# Substitutions in a minibinder against an amine oxidase

The target is an amine oxidase from Pelagomonadales, possibly one domain of it.

Target sequence: MRNTIVACALATASAAVPAFPLQFVATVETTAHLVDKSKPYPPWKKRIKLAYDYLNKRARADVLEGLDAGKNFTRRYDTKQDYVTTGGTFPSCQRSYLGERMPLPKIPEDAAKQSSGALIDDEPHDEYRVEVPELDRVRVWVSAATGRPRRLTNENWVDGRWVALMTYDLLDFEEVAPSEDAVALDAPWTHDTCDRHVGGWPYLHLFHHYLAV

Starting binder, the first reference: MRFRYRFYDLRNPYVRLIIRYFLGDADEEEREYFRRQYPGVVALYERLKEKGVTAEEFIDYVIFELFF

Co-folded model of the target and the binder:
Amino acid sequence: MRNTIVACALATASAAVPAFPLQFVATVETTAHLVDKSKPYPPWKKRIKLAYDYLNKRARADVLEGLDAGKNFTRRYDTKQDYVTTGGTFPSCQRSYLGERMPLPKIPEDAAKQSSGALIDDEPHDEYRVEVPELDRVRVWVSAATGRPRRLTNENWVDGRWVALMTYDLLDFEEVAPSEDAVALDAPWTHDTCDRHVGGWPYLHLFHHYLAV
Amino acid sequence: MRFRYRFYDLRNPYVRLIIRYFLGDADEEEREYFRRQYPGVVALYERLKEKGVTAEEFIDYVIFELFF
């Protein structure tokens, strides 16, 4: 039977793209690579605690380090609400309508495996690439042992070469359903105590622009 | 290096507020709101301004750095 032979060959001939977990908690460390070195800009690194629950349509990002440190983003795709809270001297909460679909964390099926055995933290990783020639590409590293995503880069084609823009390191990765508290709006805020605002800040740029369909 | 259009989404109200704040077009209510929401950004600009970084250069830097 032709279908049986083709199914067996496809299952054995291709390296399946690893699944990206739909529920997880991680610390995302981001590095910006295109900083004008002729200017006295400080070294720049952003650190975000991310709880992502695609199955229940909720996410939360707490900015721990970076220019917007102290901001917390609570996205309730299930109730279509986006909350931005700030603590400290001037505590605040803003809310806005969230009409977009939650980005599906996925390594596209057509991603090309580029290498295996690359070491990150002395552990072997496999690299996958999604590329639009002479425009942009994303490179994704997953643990060879667990298949969990560890690093992602965004690159643009500039002046005849690939130039890295951002690196996203997924640290302390736990494939778990986030707890209710991990994705909840901060006490003492409630929906009605937050100021209504237009638009939201895209804190999940990684999934929204590079991996989501 | 020029920013690609997707880092300069002028439909984003935070992008518009950043631009208005540092170019001097924001009213006092908007300015007070921005200072309370982004004190680290404001403090960084004041240090960089003393070192000769222009408002336009800073806008390009901060928008790029905040949108990933």

Every structure and every outcome below is a prediction model's view of the interface, computed and not measured in a lab.

## Met18, Trp36 and Asp41

The first mutant has methionine in place of Ile18, tryptophan in place of Arg36 and aspartate in place of Val41. It is far less likely to bind, by the model, so the reference stays. In the reference, helix 3's Val41 rests on the target's Leu67 and helix 2's Arg36 on the target's Phe90, while Ile18 has no steady contact. The mutant has no dependable placement on the target. Aspartate probably hurts by setting a charge against greasy Leu67, though three substitutions share the result.

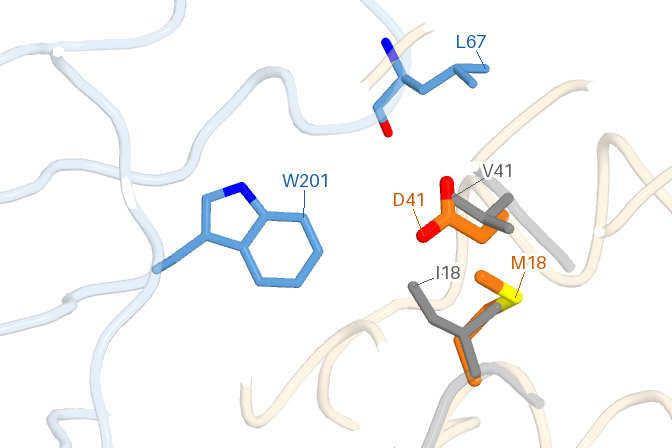
Close-up of aspartate in place of Val41 and methionine in place of Ile18, old side chains gray, new ones orange and the target's Leu67 and Trp201 blue, with the mutant laid onto the reference pose. Here and below, any dashes link polar atoms that lie close in one sampled model; only those that persist from model to model count as bonds in the text.

## Trp38, Lys48 and Arg51

Next come tryptophan in place of Tyr38, lysine in place of Leu48 and arginine in place of Lys51. This mutant is predicted to bind much worse, and the reference is unchanged. Leu48 and Lys51, both on helix 3, cover the target's Pro40, and Leu48 also meets its Tyr41. Tyr38, in a loop, lies on the target's Lys71. None of these contacts can be relied on in the mutant. One likely factor is the charged lysine, a poor substitute for leucine against Pro40 and Tyr41.

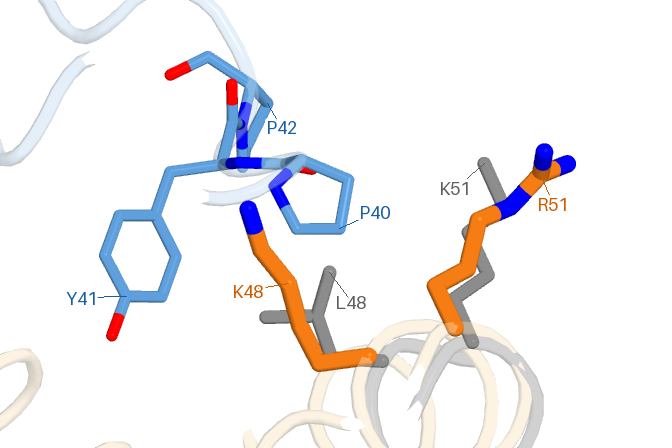
Close-up of lysine in place of Leu48 and arginine in place of Lys51, with the target's Pro40, Tyr41 and Pro42, the mutant laid onto the reference pose.

## Lys33, Arg37, Met38 and Glu44

Here lysine takes the place of Tyr33, arginine of Gln37, methionine of Tyr38 and glutamate of Leu44. Predicted affinity is far lower, and the reference holds. On helix 2, Tyr33 packs on and hydrogen-bonds to the target's Gln94, while Gln37 hydrogen-bonds to its Lys71 and Ser92. Leu44 covers the target's Pro42 and Leu67, and Tyr38 lies on Lys71. With all four changed, the model cannot place the binder with confidence. Arginine may be especially awkward at 37, since it brings a second positive charge up to Lys71.

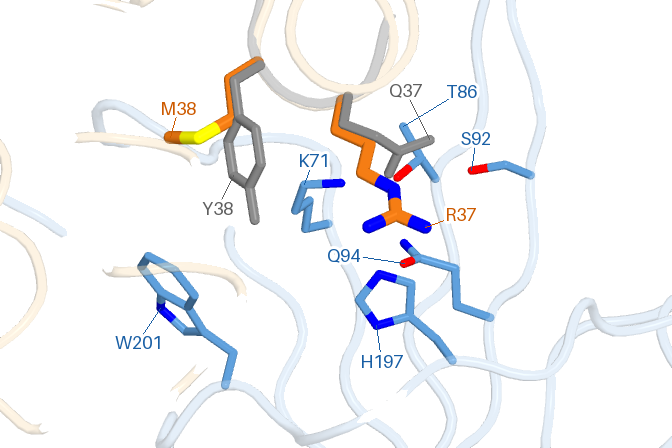
Close-up of arginine in place of Gln37 and methionine in place of Tyr38, with the target's Lys71, Thr86, Ser92, Gln94, His197 and Trp201, the mutant laid onto the reference pose.

## Leu12, Gln33 and Pro68

This mutant combines leucine in place of Asn12, glutamine in place of Tyr33 and proline in place of Phe68. It comes out far behind in the prediction, and the reference is kept. Asn12 only grazes the target's Gly200, so little is at stake there. Tyr33 has its contacts with Gln94, and Phe68, near the chain's end, sits on the target's Met166. The mutant's pose is too uncertain to show what replaces them. Both larger losses remove an aromatic ring, which may be the shared problem.

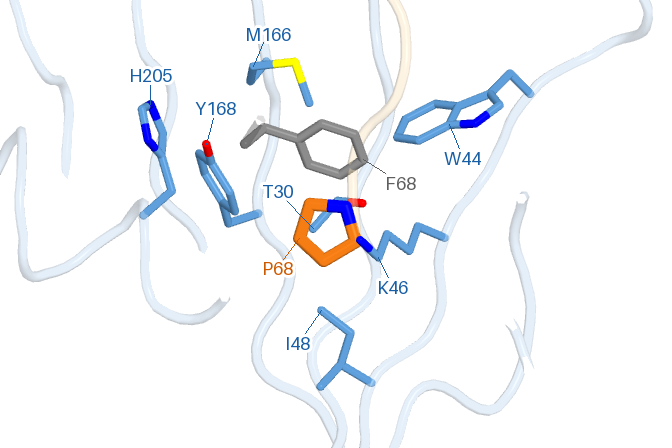
Close-up of proline in place of Phe68, with the target's Thr30, Trp44, Lys46, Ile48, Met166, Tyr168 and His205, the mutant laid onto the reference pose.

## Tyr4, Asp12, Thr61 and Ser65

The substitutions are tyrosine in place of Arg4, aspartate in place of Asn12, threonine in place of Tyr61 and serine in place of Glu65. Together they are expected to reduce affinity greatly, so the reference remains. Arg4 has no steady contact to lose. On helix 4, however, Tyr61 packs on the target's Val35 and Tyr41, and Glu65 on its Trp44. No reliable interface survives. Threonine is probably too small to cover what Tyr61 covers, but the four effects cannot be separated.

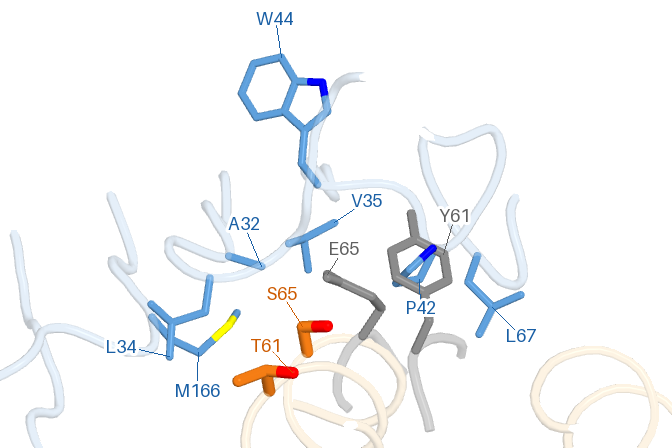
Close-up of serine in place of Glu65 and threonine in place of Tyr61, with the target's Ala32, Leu34, Val35, Pro42, Trp44, Leu67 and Met166.

## Asp1, Pro4, Ile37 and Met57

Now aspartate replaces Met1, proline replaces Arg4, isoleucine replaces Gln37 and methionine replaces Glu57. The mutant is less likely to bind, by the model, and does not displace the reference. Met1 rests on the target's Val158. Gln37 hydrogen-bonds to Lys71 and Ser92, and helix 4's Glu57 forms a salt bridge with the target's Lys39. The mutant's placement is unsettled. Isoleucine and methionine have nonpolar side chains that cannot replace those polar links, a plausible cause of the loss.

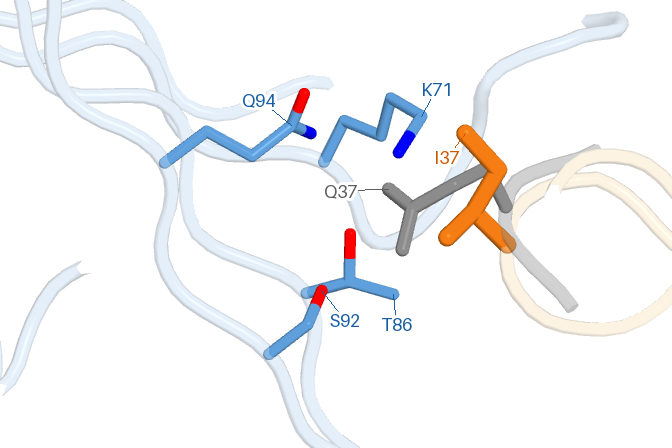
Close-up of isoleucine in place of Gln37, with the target's Lys71, Thr86, Ser92 and Gln94, the mutant laid onto the reference pose.

## Tyr4, Gly48 and Met62

This mutant carries tyrosine in place of Arg4, glycine in place of Leu48 and methionine in place of Val62. It is predicted to bind far worse, leaving the reference as it was. Arg4 makes no steady contact, and Val62 only skims the target's Leu67. Leu48 does more, covering Pro40 and Tyr41. The prediction offers no trustworthy pose for the mutant. Glycine has no side chain to fill leucine's place, which is the likeliest reason the contacts suggest.

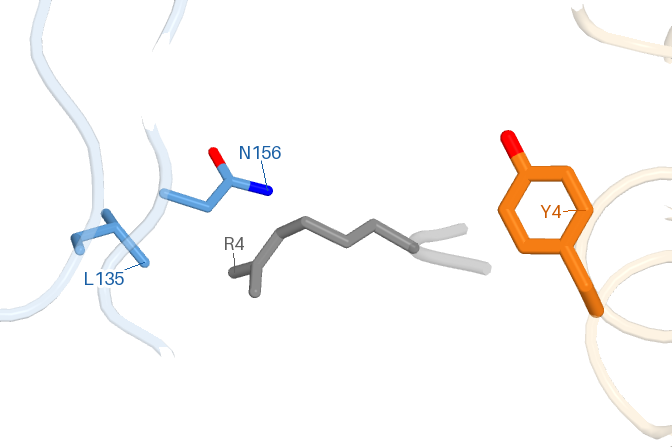
Close-up of tyrosine in place of Arg4, with the target's Leu135 and Asn156, the mutant laid onto the reference pose.

## Glu2, Ala41 and His65

The next three substitutions are glutamate in place of Arg2, alanine in place of Val41 and histidine in place of Glu65. Predicted affinity is far higher, and this mutant becomes the reference. Position 2 has no steady contact before or after, and Ala41 touches Leu67 more lightly than valine did. His65 keeps Trp44 and adds the target's Lys46, Gly66 and Leu67, with a hydrogen bond from its backbone to Lys46. Tyr61 and Phe64 also gain contact with Trp44. The broader contact around His65 may explain much of the gain, but no mutant tests it alone.

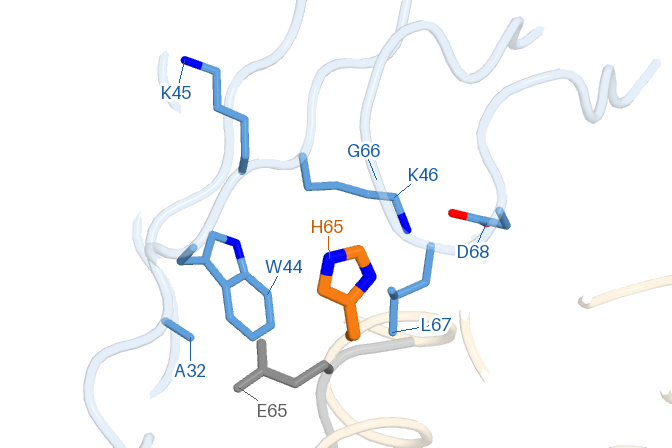
Close-up of histidine in place of Glu65, with the target's Ala32, Trp44, Lys45, Lys46, Gly66, Leu67 and Asp68.

## Ser27, Tyr40, Tyr64 and Ile66

On the new reference, serine replaces Asp27, tyrosine replaces Gly40, tyrosine replaces Phe64 and isoleucine replaces Leu66. The mutant comes out ahead in the prediction and is the reference from here on. Ser27, like Asp27, has no steady contact. Tyr40 now packs on the target's Leu67 and Ala69. Tyr64 keeps Ala32, Trp44 and Met166, adds Leu34 and Val35, and its side chain hydrogen-bonds to the backbone of His33, Leu34 and Leu165. Ile66 stays on Asp68 and gains a backbone hydrogen bond to Lys46. Tyrosine's hydroxyl, absent from phenylalanine, probably helps at 64, though the credit is shared.

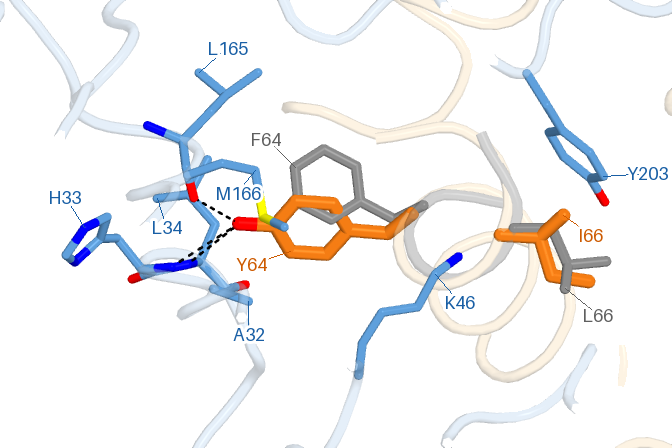
Close-up of tyrosine in place of Phe64 and isoleucine in place of Leu66, with the target's Ala32, His33, Leu34, Lys46, Leu165, Met166 and Tyr203.

## Lys3, Phe64 and His68

Lysine in place of Phe3, phenylalanine in place of Tyr64 and histidine in place of Phe68 make up this mutant. It is expected to have reduced affinity, and the reference stands. Lys3 loses the target's Leu34. Phe64 gives up the hydrogen bonds and the contacts with Leu34 and Val35. His68 retains both Met166 and a hydrogen bond to Tyr168. Elsewhere, Phe7 lets go of Leu165 while Pro13 gains Gly199. The missing hydroxyl at 64 is a reasonable suspect, but not an isolated one.

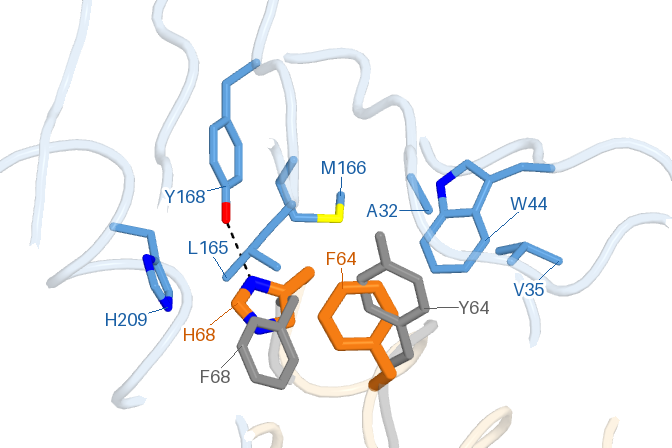
Close-up of phenylalanine in place of Tyr64 and histidine in place of Phe68, with the target's Ala32, Val35, Trp44, Leu165, Met166, Tyr168 and His209.

## Trp3, Gln51, Pro53 and Leu67

This time the substitutions are tryptophan in place of Phe3, glutamine in place of Lys51, proline in place of Val53 and leucine in place of Phe67. By the model, the mutant is far less likely to bind than the reference, which is retained. Phe3 packs on Leu34, while Lys51 and Val53 lie against Pro40. Phe67 packs on the target's Pro202 and Tyr203, and its backbone hydrogen-bonds to His205. The mutant has no well-defined interface. Leucine is greasy but lacks an aromatic ring, which may matter beside Tyr203.

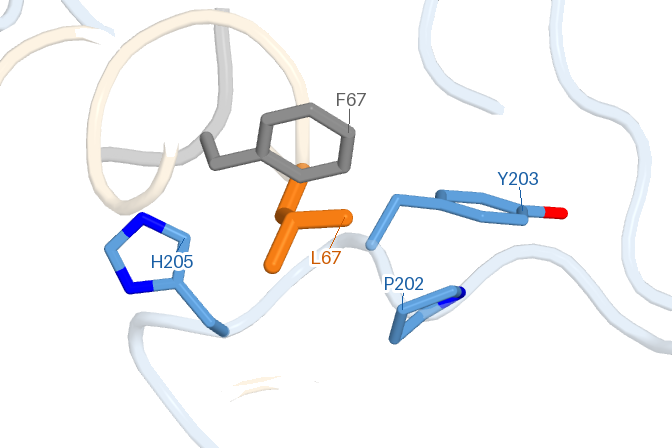
Close-up of leucine in place of Phe67, with the target's Pro202, Tyr203 and His205.

## Tyr3, Pro7, Thr33 and Gln51

The mutant has tyrosine in place of Phe3, proline in place of Phe7, threonine in place of Tyr33 and glutamine in place of Lys51. It is predicted to bind much worse, and the reference is not replaced. Two changes look harmless in the contacts: Tyr3 keeps Leu34 and adds Val158, and Gln51 stays on Pro40. Pro7, however, loses the target's Asn156 and Leu165, and Thr33 loses Gln94. Tyr64 also drops its contacts with His33 and Leu34. The loss of two aromatic side chains, at 7 and 33, fits the result.

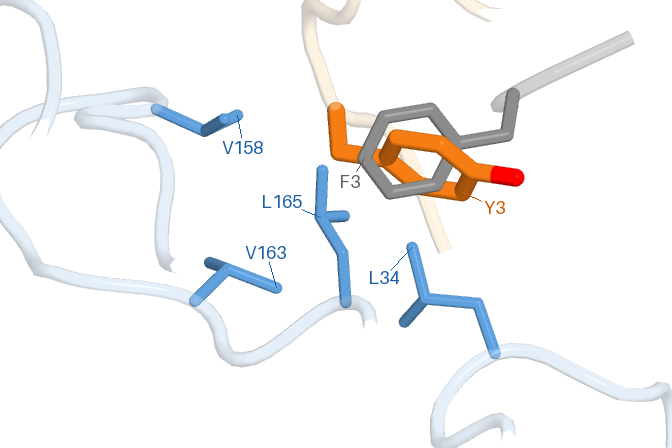
Close-up of tyrosine in place of Phe3, with the target's Leu34, Val158, Val163 and Leu165, the old binder laid onto the new pose.

## Ser1, Tyr3, Arg38 and Met66

Here serine stands in place of Met1, tyrosine in place of Phe3, arginine in place of Tyr38 and methionine in place of Ile66. Predicted affinity falls far below that of the reference, which carries on. Met1 makes only light contact. Tyr38 packs on the target's Asp68 and Lys71 and hydrogen-bonds to its Tyr203, while Ile66 touches Asp68. None of this is confidently modelled in the mutant. Arginine's positive charge near Lys71 could contribute, although nearby Asp68 would attract it, so the cause stays open.

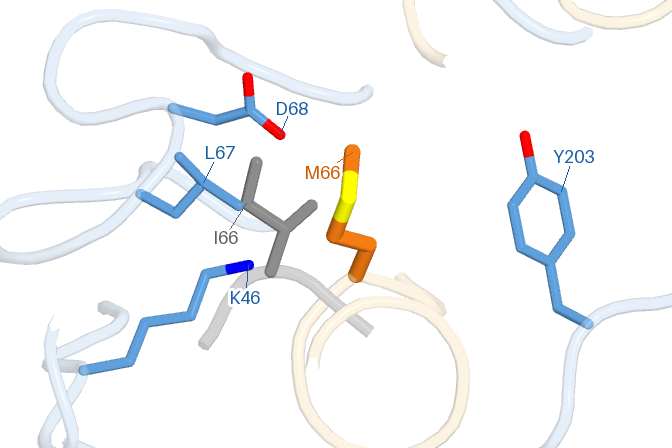
Close-up of methionine in place of Ile66, with the target's Lys46, Leu67, Asp68 and Tyr203.

## Glu14, Phe64 and Glu65

Glutamate in place of Tyr14, phenylalanine in place of Tyr64 and glutamate in place of His65 come together in this mutant. It falls far behind the reference in the prediction, so nothing is carried forward. On helix 1, Tyr14 hydrogen-bonds to Gln94 and packs on the target's His197 and Trp201; Glu14 merely grazes that area. Phe64 loses its hydrogen bonds and most of its packing. Glu65 keeps Trp44, Gly66 and Leu67 but sits near the target's Asp68, where two negative charges should repel. Small gains by Pro13, Ala41 and Phe68 do not offset this.

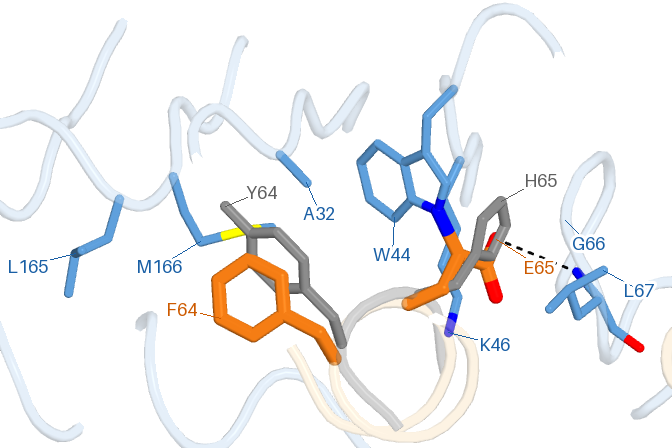
Close-up of glutamate in place of His65 and phenylalanine in place of Tyr64, with the target's Ala32, Trp44, Lys46, Gly66, Leu67, Leu165 and Met166.

## Asp57, Phe64, Tyr65 and His68

Aspartate replaces Glu57, phenylalanine replaces Tyr64, tyrosine replaces His65 and histidine replaces Phe68. This mutant, too, is much less likely to bind, by the model, and the reference remains in place. Asp57 preserves the salt bridge with Lys39, and Tyr65 matches the contacts of His65 and even adds a hydrogen bond to the backbone of Leu67. The visible losses are Phe64's hydrogen bonds, His68's link to Tyr168 and Phe7's contact with Leu165. Lost polar contacts may contribute, but they do not clearly account for so large a drop.

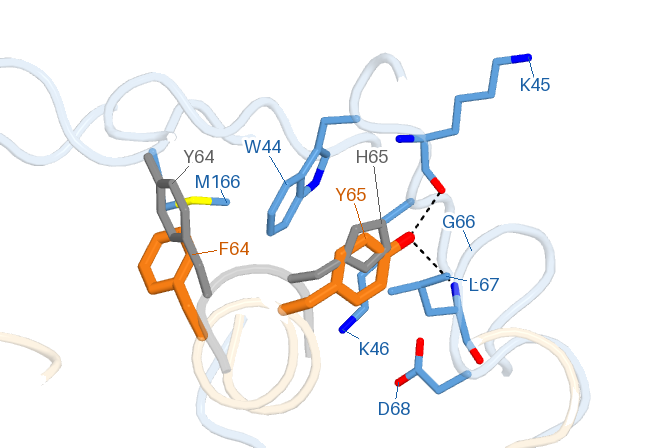
Close-up of tyrosine in place of His65 and phenylalanine in place of Tyr64, with the target's Trp44, Lys45, Lys46, Gly66, Leu67, Asp68 and Met166.

## The best design and what this target wants

The overall best is the reference carrying Glu2, Ser27, Tyr40, Ala41, Tyr64, His65 and Ile66, predicted to be far more likely to bind than the starting design.

Best design: MEFRYRFYDLRNPYVRLIIRYFLGDASEEEREYFRRQYPYAVALYERLKEKGVTAEEFIDYVIYHIFF

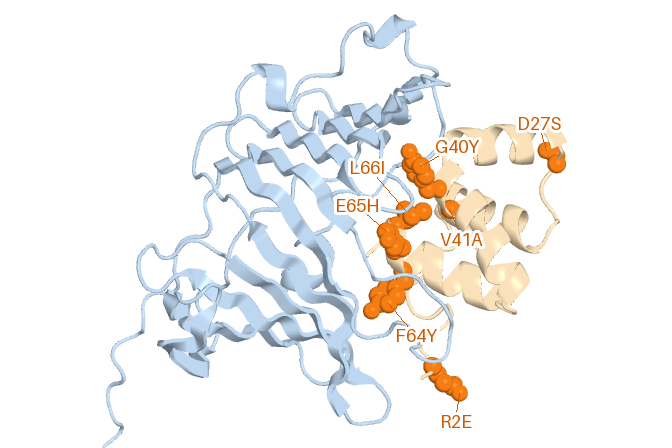
The whole complex of the best design, target pale blue and binder pale orange, with the side chains that differ from the start shown as orange spheres.

The predictions favor a helix 4 that meets the target with mixed chemistry: Tyr61 for packing, Tyr64 for packing plus hydrogen bonds, His65 around Trp44 and Leu67, and Glu57 paired with Lys39. Phenylalanine at 64 appears only in mutants that lose to a tyrosine reference, but always with other changes. At 65, glutamate, serine and tyrosine all sit in losing combinations, and tyrosine's good contacts warn that contacts alone do not settle the matter.

Helix 3 appears to want greasy side chains at 44 and 48, facing Pro40, Tyr41 and Pro42, and a small one is accepted at 41. Charge at any of the three, or glycine at 48, is best avoided. Near Gln94, aromatic Tyr14 and Tyr33 look worth keeping, as does polar, uncharged Gln37 beside Lys71. Tyr38, Phe67 and Phe68 also seem best left aromatic, though tryptophan at 38 and histidine at 68 occur in losing mutants, so a ring alone may not be enough. Most of these substitutions were tested in groups, so each preference is a lead to test singly, not a rule.